A nanobody against a Rieske domain-containing protein from Bergeyella cardium

A loop glutamate stood out in this site on the target, a Rieske domain-containing protein from Bergeyella cardium. It lay among prolines, leucines and a phenylalanine, and the starting nanobody reached it from several sides. All structures and binding effects described here were computed, and none was measured at the bench.

Target sequence: MSCFPKQYINFNLDLNFPSYNSLQHAGNWLYIDIDGSGTKGVIIYNKGTEFKIYDRNAPHLCPDENTTLEVIRDSSGFNKIHCKKDNSEWLLETGEPLKNTQVPPKTYRYTFENNILTVYN

Starting nanobody sequence: QVQLVESGGGLVQPGGSLRLSCAASGFTISDYGLYWVRQAPGKGPEWLSHMYVVLNLKKYTDSVKGRFTISRDNAKNTLYLQMNSLKPDDTAVYYCVALDLSEDLVFYWGQGTQVTVSS

Folding the sequences together gives this model.
């Protein structure tokens, strides 16, 4: 998408800190919105064997106040990524599109050593 | 190297059936999001079916729901599309598509196989 914001992603999280501690456990996720986490922050999800790091900008829409991606839990117990603008949805666990889009979320690389999660693009 | 090779297309009469196969190499298909997509002459691509990695969830677009079935054989590393009750409107090139769920969520496309439904 030509109007997707240019993101500079470069930050660390020390998962020993109480604010980030839950990310050590499979199935947990957090919103992270700090210096170096882009224009709308990121969603970080611990999949168990790896982390998934999703930009909170909708990948298929020009940014506005309704295009910040959020995590929801449906009645079936699945965690999904959801966009209010068009009710598009993705699976939190994989990033696979579920509804109203075929464009997956933008994701970021990371390293994880000594309980320090470093995220970059 | 990720490769997807479709086969099983051809000419079939209305009401007939056809089974498409997609042989995958260079990756394990059970780790990827899997799709069938078709493109009719003069039209944009139509995403027909998605087999999700999580919980073997399957979805179909309304135009094929009840007539087409997506399935896979993990031992043969092969994706299938069973097409029943075929109509002239099903005439298209059919593509197997795989979504790499790692880093950048990249799609890989096969070369396509032609399906023609005509009396």
């Amino acid at each position: 998408m030509s109007c997707f914001p240019k993101q500079y992603i470069n930050f660390n999280l020390d998962l020993n800190f109480p604010s980030y501690n839950s990310l050590q456990h499979a199935g947990n996720w957090l919103y992270i919105d700090i210096d170096g986490s882009g224009t709308k922050g990121v969603i970080i999800y611990n999949k168990g064997t790896e982390f998934k790091i999703y930009d909170r900008n909708a990948p298929h829409l020009c940014p506005d106040e309704n295009t910040t991606l959020e995590v929801i839990r449906d009645s079936s117990g699945f965690n999904k990524i959801h966009c209010k603008k068009d009710n598009s949805e993705w699976l939190l666990e994989t990033g696979e599109p579920l509804k109203n889009t075929q464009v997956p979320p933008k994701t970021y690389r990371y390293t994880f050593e000594n309980n320090i999660l470093t995220v970059y693009n | 190297q990720v490769q997807l090779v479709e086969s099983g297309g051809g000419l079939v009469q209305p009401g007939g059936s056809l089974r498409l196969s997609c042989a995958a190499s260079g990756f394990t298909i059970s780790d990827y999001g899997l799709y069938w997509v078709r493109q009719a002459p003069g039209k944009g691509p139509e995403w027909l079916s998605h087999m999700y990695v999580v919980l073997n969830l399957k979805k179909y677009t309304d135009s094929v729901k009840g007539r087409f079935t997506i399935s896979r054989d993990n031992a043969k590393n092969t994706l299938y599309l069973q097409m029943n009750s075929l109509k002239p409107d099903d005439t298209a090139v059919y593509y197997c598509v795989a979504l790499d769920l790692s880093e950048d969520l990249v799609f890989y496309w096969g070369q396509g196989t032609q399906v023609t439904v005509s009396s």

Residues are numbered sequentially along each chain, without an antibody numbering scheme. The glutamate was the target's E96, which took hydrogen bonds from the binder's H50 side chain and V53 backbone. The binder's CDR2 also met target F78, L91, E93, P97 and L98, while CDR3 reached target K52, T94, E96, P104, P105, T107 and R109. Each mutant was made from the reference, meaning the best design up to that point, and compared with it.

The first mutant carried G33→S, and its predicted target binding was greatly diminished. The binder's G33, in CDR1, had only grazed target E96, and with serine no reliable complex could be modelled. Glycine may have been needed for its small size or its backbone freedom. The edit was dropped.

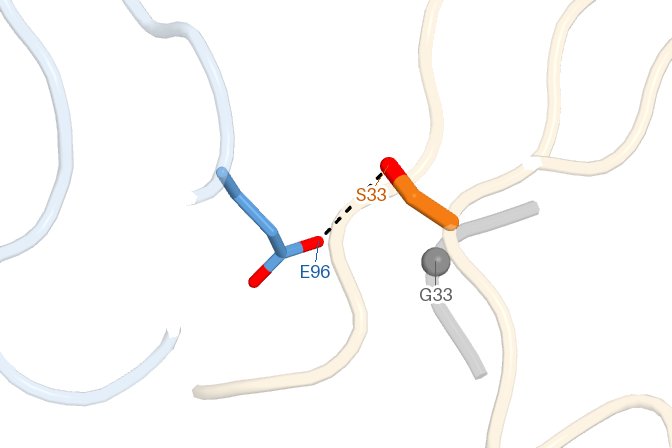
G33→S beside target E96, with the old residue in gray, the new one in orange and the target in blue. Throughout, dashed lines are the polar contacts of just the one model drawn; the discussion ignores those that don't recur across predictions.

With Y35→F, the binder was predicted to be tighter than the reference. This CDR1 tyrosine had brushed target P97 and Q102, and phenylalanine kept only the light contact with Q102. The contacts did not explain the gain, though removing a hydroxyl can help if it is partly buried without a partner. This mutant became the reference.

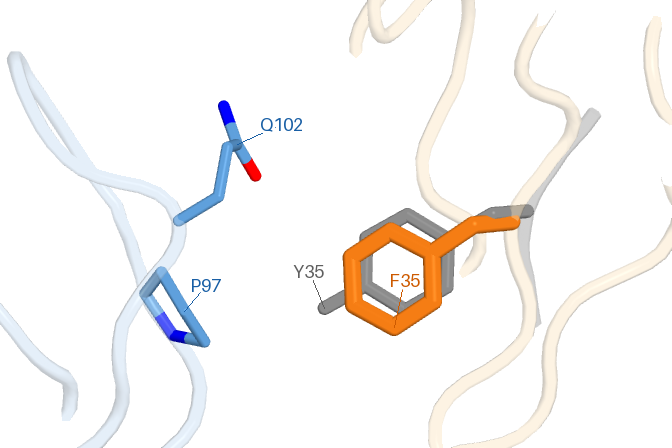
Y35→F with target P97 and Q102.

Incorporating Y52→N sharply reduced predicted affinity. The binder's Y52, in CDR2, had rested against target E96 and L98 and hydrogen-bonded to the backbone of P97. Asparagine can form hydrogen bonds but lacks the reach and broad face of tyrosine, which may be why no convincing binding mode was found. Y52 stayed.

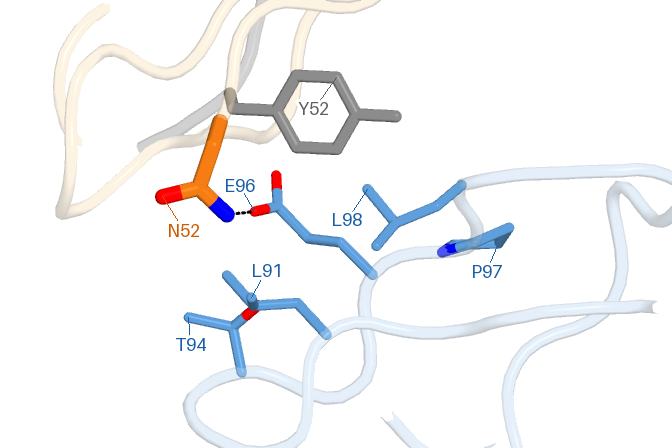
Y52→N with target L91, T94, E96, P97 and L98.

Swapping in F107→L gave a much weaker binder in the prediction. The CDR3 phenylalanine had lain against target P104, and the leucine mutant could not be placed with confidence. Aromatic rings stack well on proline, so hydrophobicity alone was probably not enough. The edit was discarded.

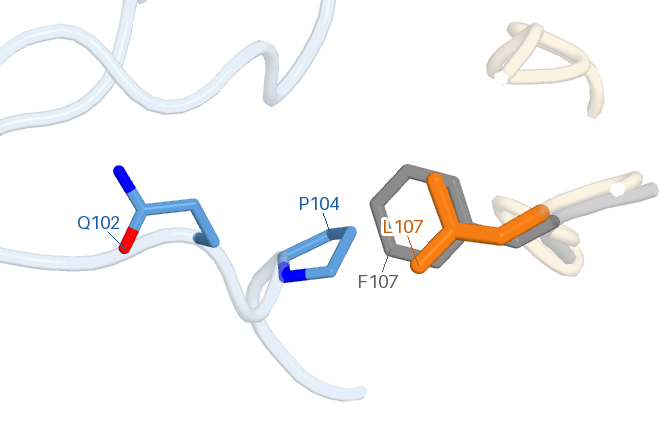
F107→L with target Q102 and P104.

In the V54→Y mutant, computed binding fell steeply. In the reference, this CDR2 valine nestled against target L91 and T94. Tyrosine yielded no dependable complex, perhaps because its ring was too large for a space that suited a compact side chain. Valine was retained.

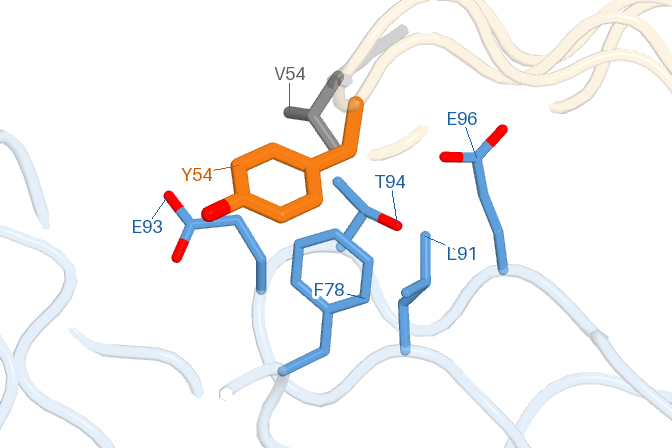
V54→Y with target F78, L91, E93, T94 and E96.

F107→H left the binder looser than the reference, according to the model. Where phenylalanine had sat firmly on target P104, histidine only skimmed P104 and Q102. Elsewhere, binder V53 gained contact with target E96 and binder V54 lost target L91. The drop was milder than with leucine, suggesting that a flat ring helped, although a smaller, more polar one was an incomplete substitute. F107 remained.

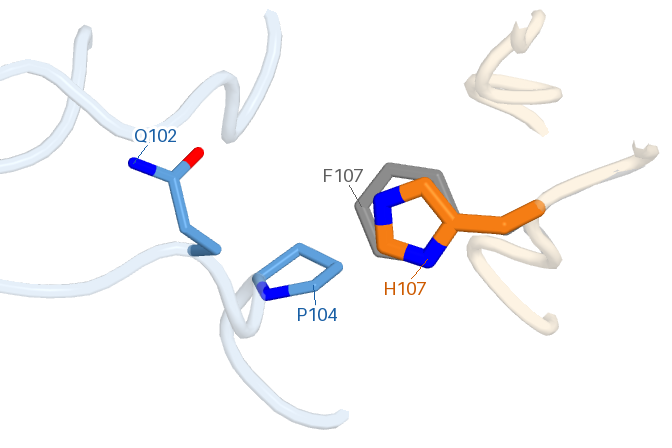
F107→H with target Q102 and P104.

G33→S was then tried on the reference that carried F35, and it cut predicted affinity heavily. The glycine's faint contact with target E96 again gave way to an unreliable model. The edit at nearby position 35 had evidently not made serine acceptable, and glycine stayed.

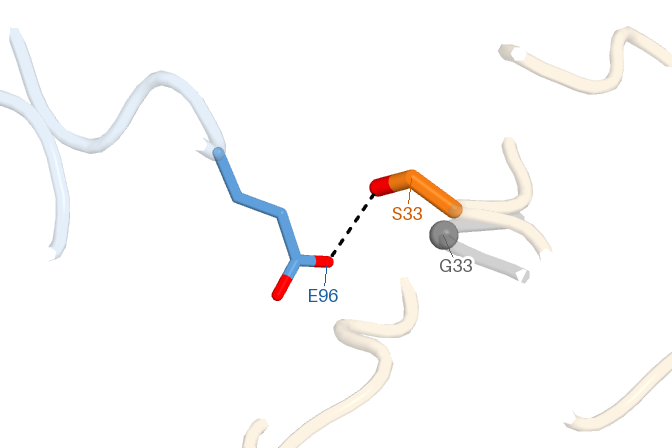
G33→S and target E96, in the design carrying F35.

With L105→I swapped in, the binder was expected to be far weaker. The binder's L105, in CDR3, had fitted against target P104, P105 and T107, whereas the isoleucine mutant found no trustworthy position. The two side chains are equal in size, but isoleucine branches closer to the backbone, so shape seemed to matter. The edit was not kept.

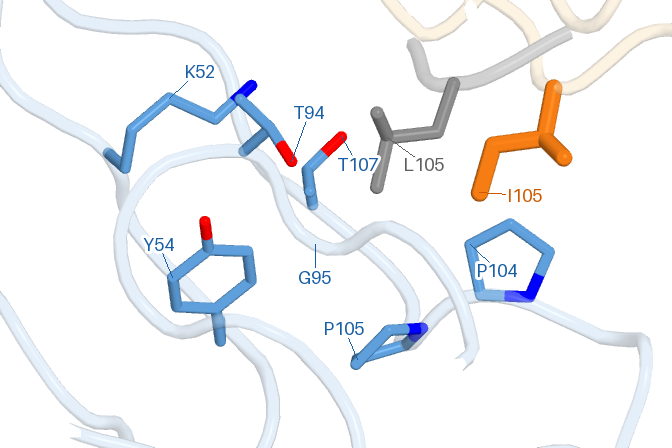
L105→I with target K52, Y54, T94, G95, P104, P105 and T107.

The L105→D mutant showed severely diminished binding in the calculation. Leucine's contacts with the two target prolines and T107 were replaced by no credible arrangement. Aspartate offered a short, charged group to a largely nonpolar patch, where shedding its water would probably have been costly. Leucine stayed.

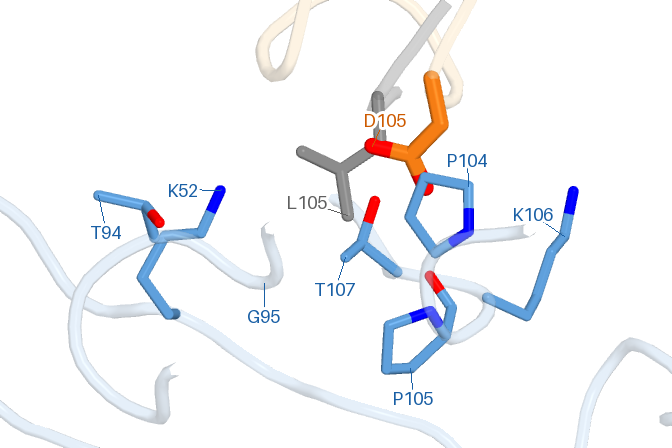
L105→D with target K52, T94, G95, P104, P105, K106 and T107.

With Y52→K, the binder was likely much looser than the reference. Lysine might in principle have paired with target E96, but the modelled complex was too uncertain to show any such bond. A flexible, charged chain apparently could not replace a ring that covered target E96 and L98 and bonded to the P97 backbone. The edit was dropped.

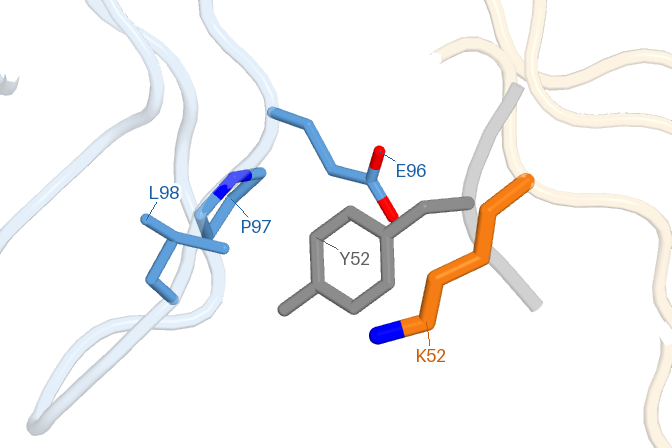
Y52→K with target E96, P97 and L98.

Introducing Y52→H also lowered the computed affinity by a wide margin. Histidine kept a ring and the ability to hydrogen-bond, yet produced no well-defined complex. It was probably too short to lie across target E96 and L98 and still reach the backbone of P97. Tyrosine was retained.

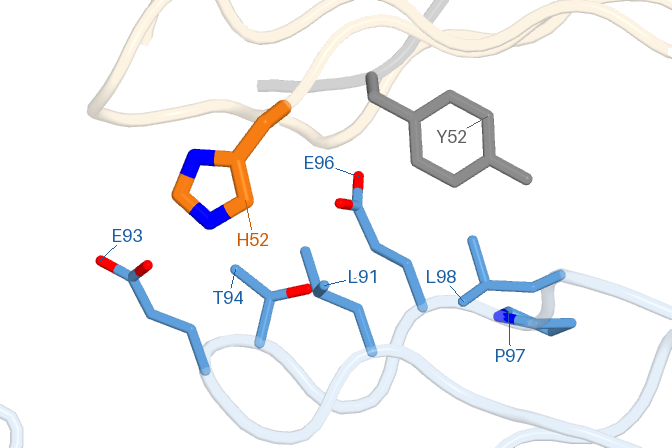
Y52→H with target L91, E93, T94, E96, P97 and L98.

Swapping in L105→F made for a far weaker predicted binder. An aromatic ring could have suited target P104 and P105, but the mutant had no reliable fit. Taken with isoleucine and aspartate, this suggested that the space beside those prolines and T107 selected for leucine's size and shape as well as its nonpolar character. The reference was unchanged.

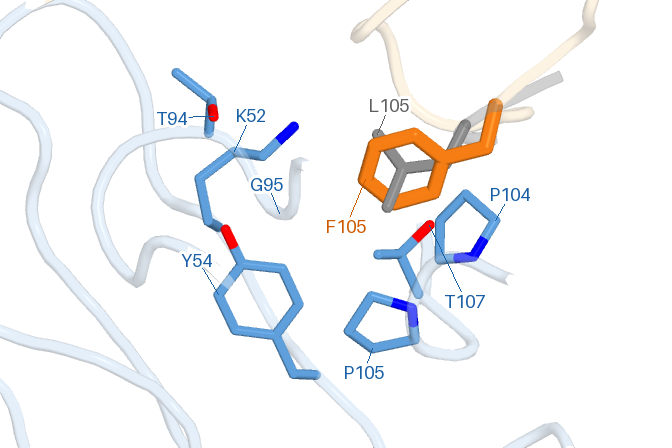
L105→F with target K52, Y54, T94, G95, P104, P105 and T107.

For the V53→I mutant, predicted target binding was drastically diminished. This CDR2 valine had hydrogen-bonded to target E96 through its backbone, which isoleucine could in principle also do, so that contact did not explain the loss of a dependable complex. The extra carbon may have crowded the loop out of position. V53 stayed.

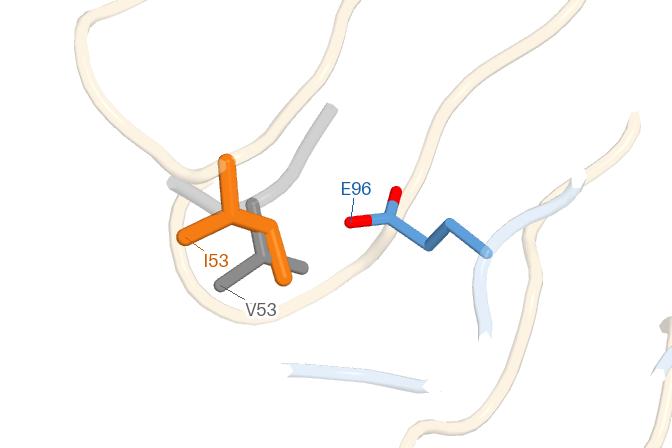
V53→I beside target E96.

With L55→F, the binder was predicted to be far tighter than the reference. Leucine at this CDR2 position had met only target F78, while phenylalanine lay against F78, L91 and E93. Its neighbours shifted too: binder Y52 gained target L91, V53 pressed against E96, and V54 exchanged L91 for E93. The larger ring seemed to fill out a mostly hydrophobic patch and help seat the whole loop. This mutant, carrying F35 and F55, became the reference.

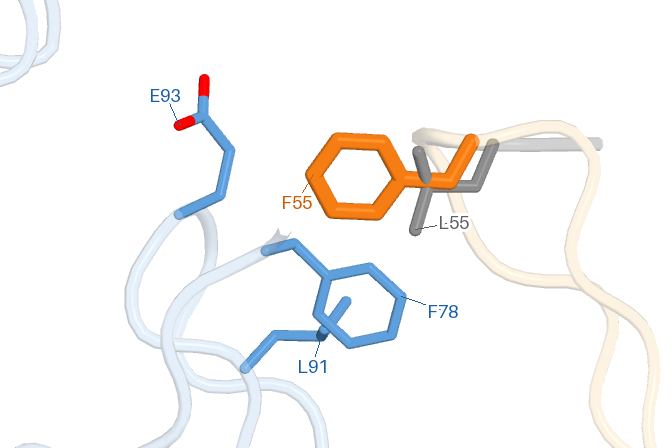
L55→F with target F78, L91 and E93.

Incorporating G33→R greatly reduced the expected affinity. The glycine had been in marginal contact with target E96, a possible salt-bridge partner for arginine, but no believable complex emerged. As with serine, the likely trouble was having a side chain there at all. The edit was discarded.

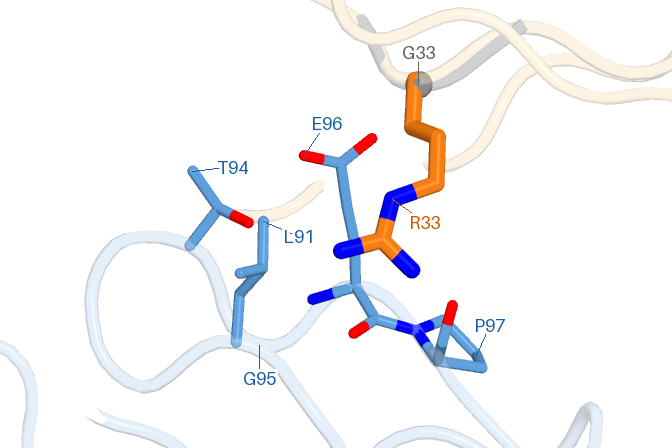
G33→R laid onto the earlier design's pose, with target L91, T94, G95, E96 and P97.

Once Y52→A was swapped in, the modelled binder ended up much weaker. The tyrosine by then touched target L91 as well as E96 and L98, and still bonded to the P97 backbone. Alanine removed both ring and hydroxyl, and the mutant could not be positioned reliably. Like the other replacements, it pointed to a need for the whole tyrosine, which was kept.

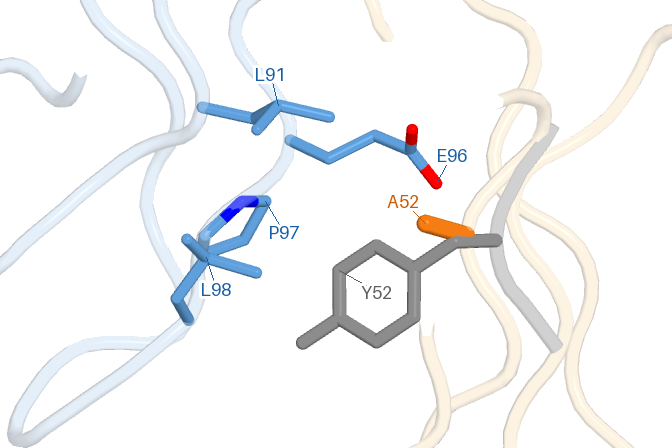
Y52→A with target L91, E96, P97 and L98.

The F55→D mutant had strongly diminished binding in the prediction. Phenylalanine had covered target F78, L91 and E93, whereas aspartate made no lasting contact with the target. Binder V54 also lost target E93 and T94, although binder Y52 gained some contact with P97. A small acid was presumably a poor match for hydrophobic residues and may have been repelled by E93. F55 stayed.

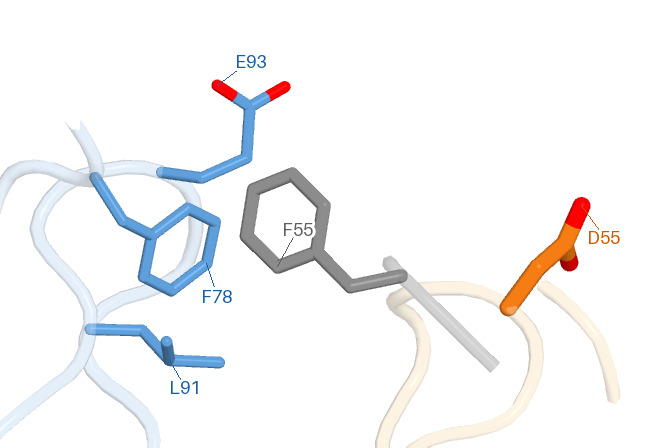
F55→D with target F78, L91 and E93.

With L57→M, the binder was predicted to be on par with the reference. This CDR2 leucine had only brushed target L98, and methionine settled against F78 and L91 instead. The added contact brought no clear benefit, possibly because binder F55 already covered those residues. The edit was not carried forward.

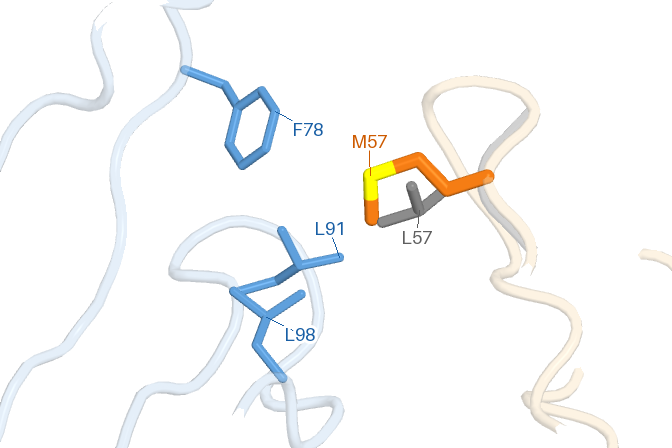
L57→M with target F78, L91 and L98.

The best design overall carried Y35→F and L55→F. It was predicted to bind far better than the starting nanobody, and its interface was modelled with confidence.

Final nanobody sequence: QVQLVESGGGLVQPGGSLRLSCAASGFTISDYGLFWVRQAPGKGPEWLSHMYVVFNLKKYTDSVKGRFTISRDNAKNTLYLQMNSLKPDDTAVYYCVALDLSEDLVFYWGQGTQVTVSS

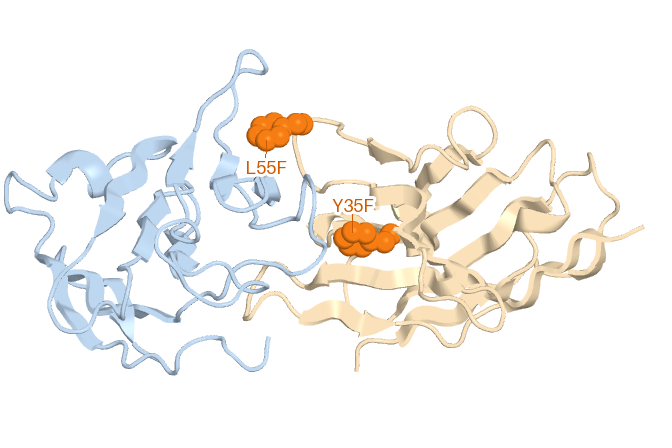
The whole final complex, with the target in pale blue, the binder in pale orange and the side chains that differ from the start as orange spheres.

For this target, the predictions favored a CDR2 fitted closely around E96 and the hydrophobic residues beside it. Binder position 52 called for tyrosine, spanning target L91, E96 and L98 and bonding to the P97 backbone. Position 55 did best with phenylalanine against target F78, L91 and E93. Compact valines suited positions 53 and 54, while 57 accepted leucine or methionine. In CDR1, glycine was favored at 33 and phenylalanine over tyrosine at 35. In CDR3, the target's prolines were best served by leucine at 105, against P104, P105 and T107, and by phenylalanine at 107, against P104.

Other binder positions supported the final model but were never edited, so their preferences remained untested. H50 hydrogen-bonded to target E96, K59 to the backbone of target L98, and the L101 and E103 backbones to target K52 and T107, respectively. W47 lay against target Q102 and L99 against target E96 and P104, while D104 formed the salt bridge to target R109 that E103 had made at the start.

The predictions argued against adding a side chain at binder position 33, enlarging 53 or 54, placing an acid at 55 or 105, or introducing a positive charge at 33 or 52 merely because target E96 was near. They also disfavored seemingly conservative replacements for Y52, L105 and F107, where exact shape appeared to count as much as chemical class.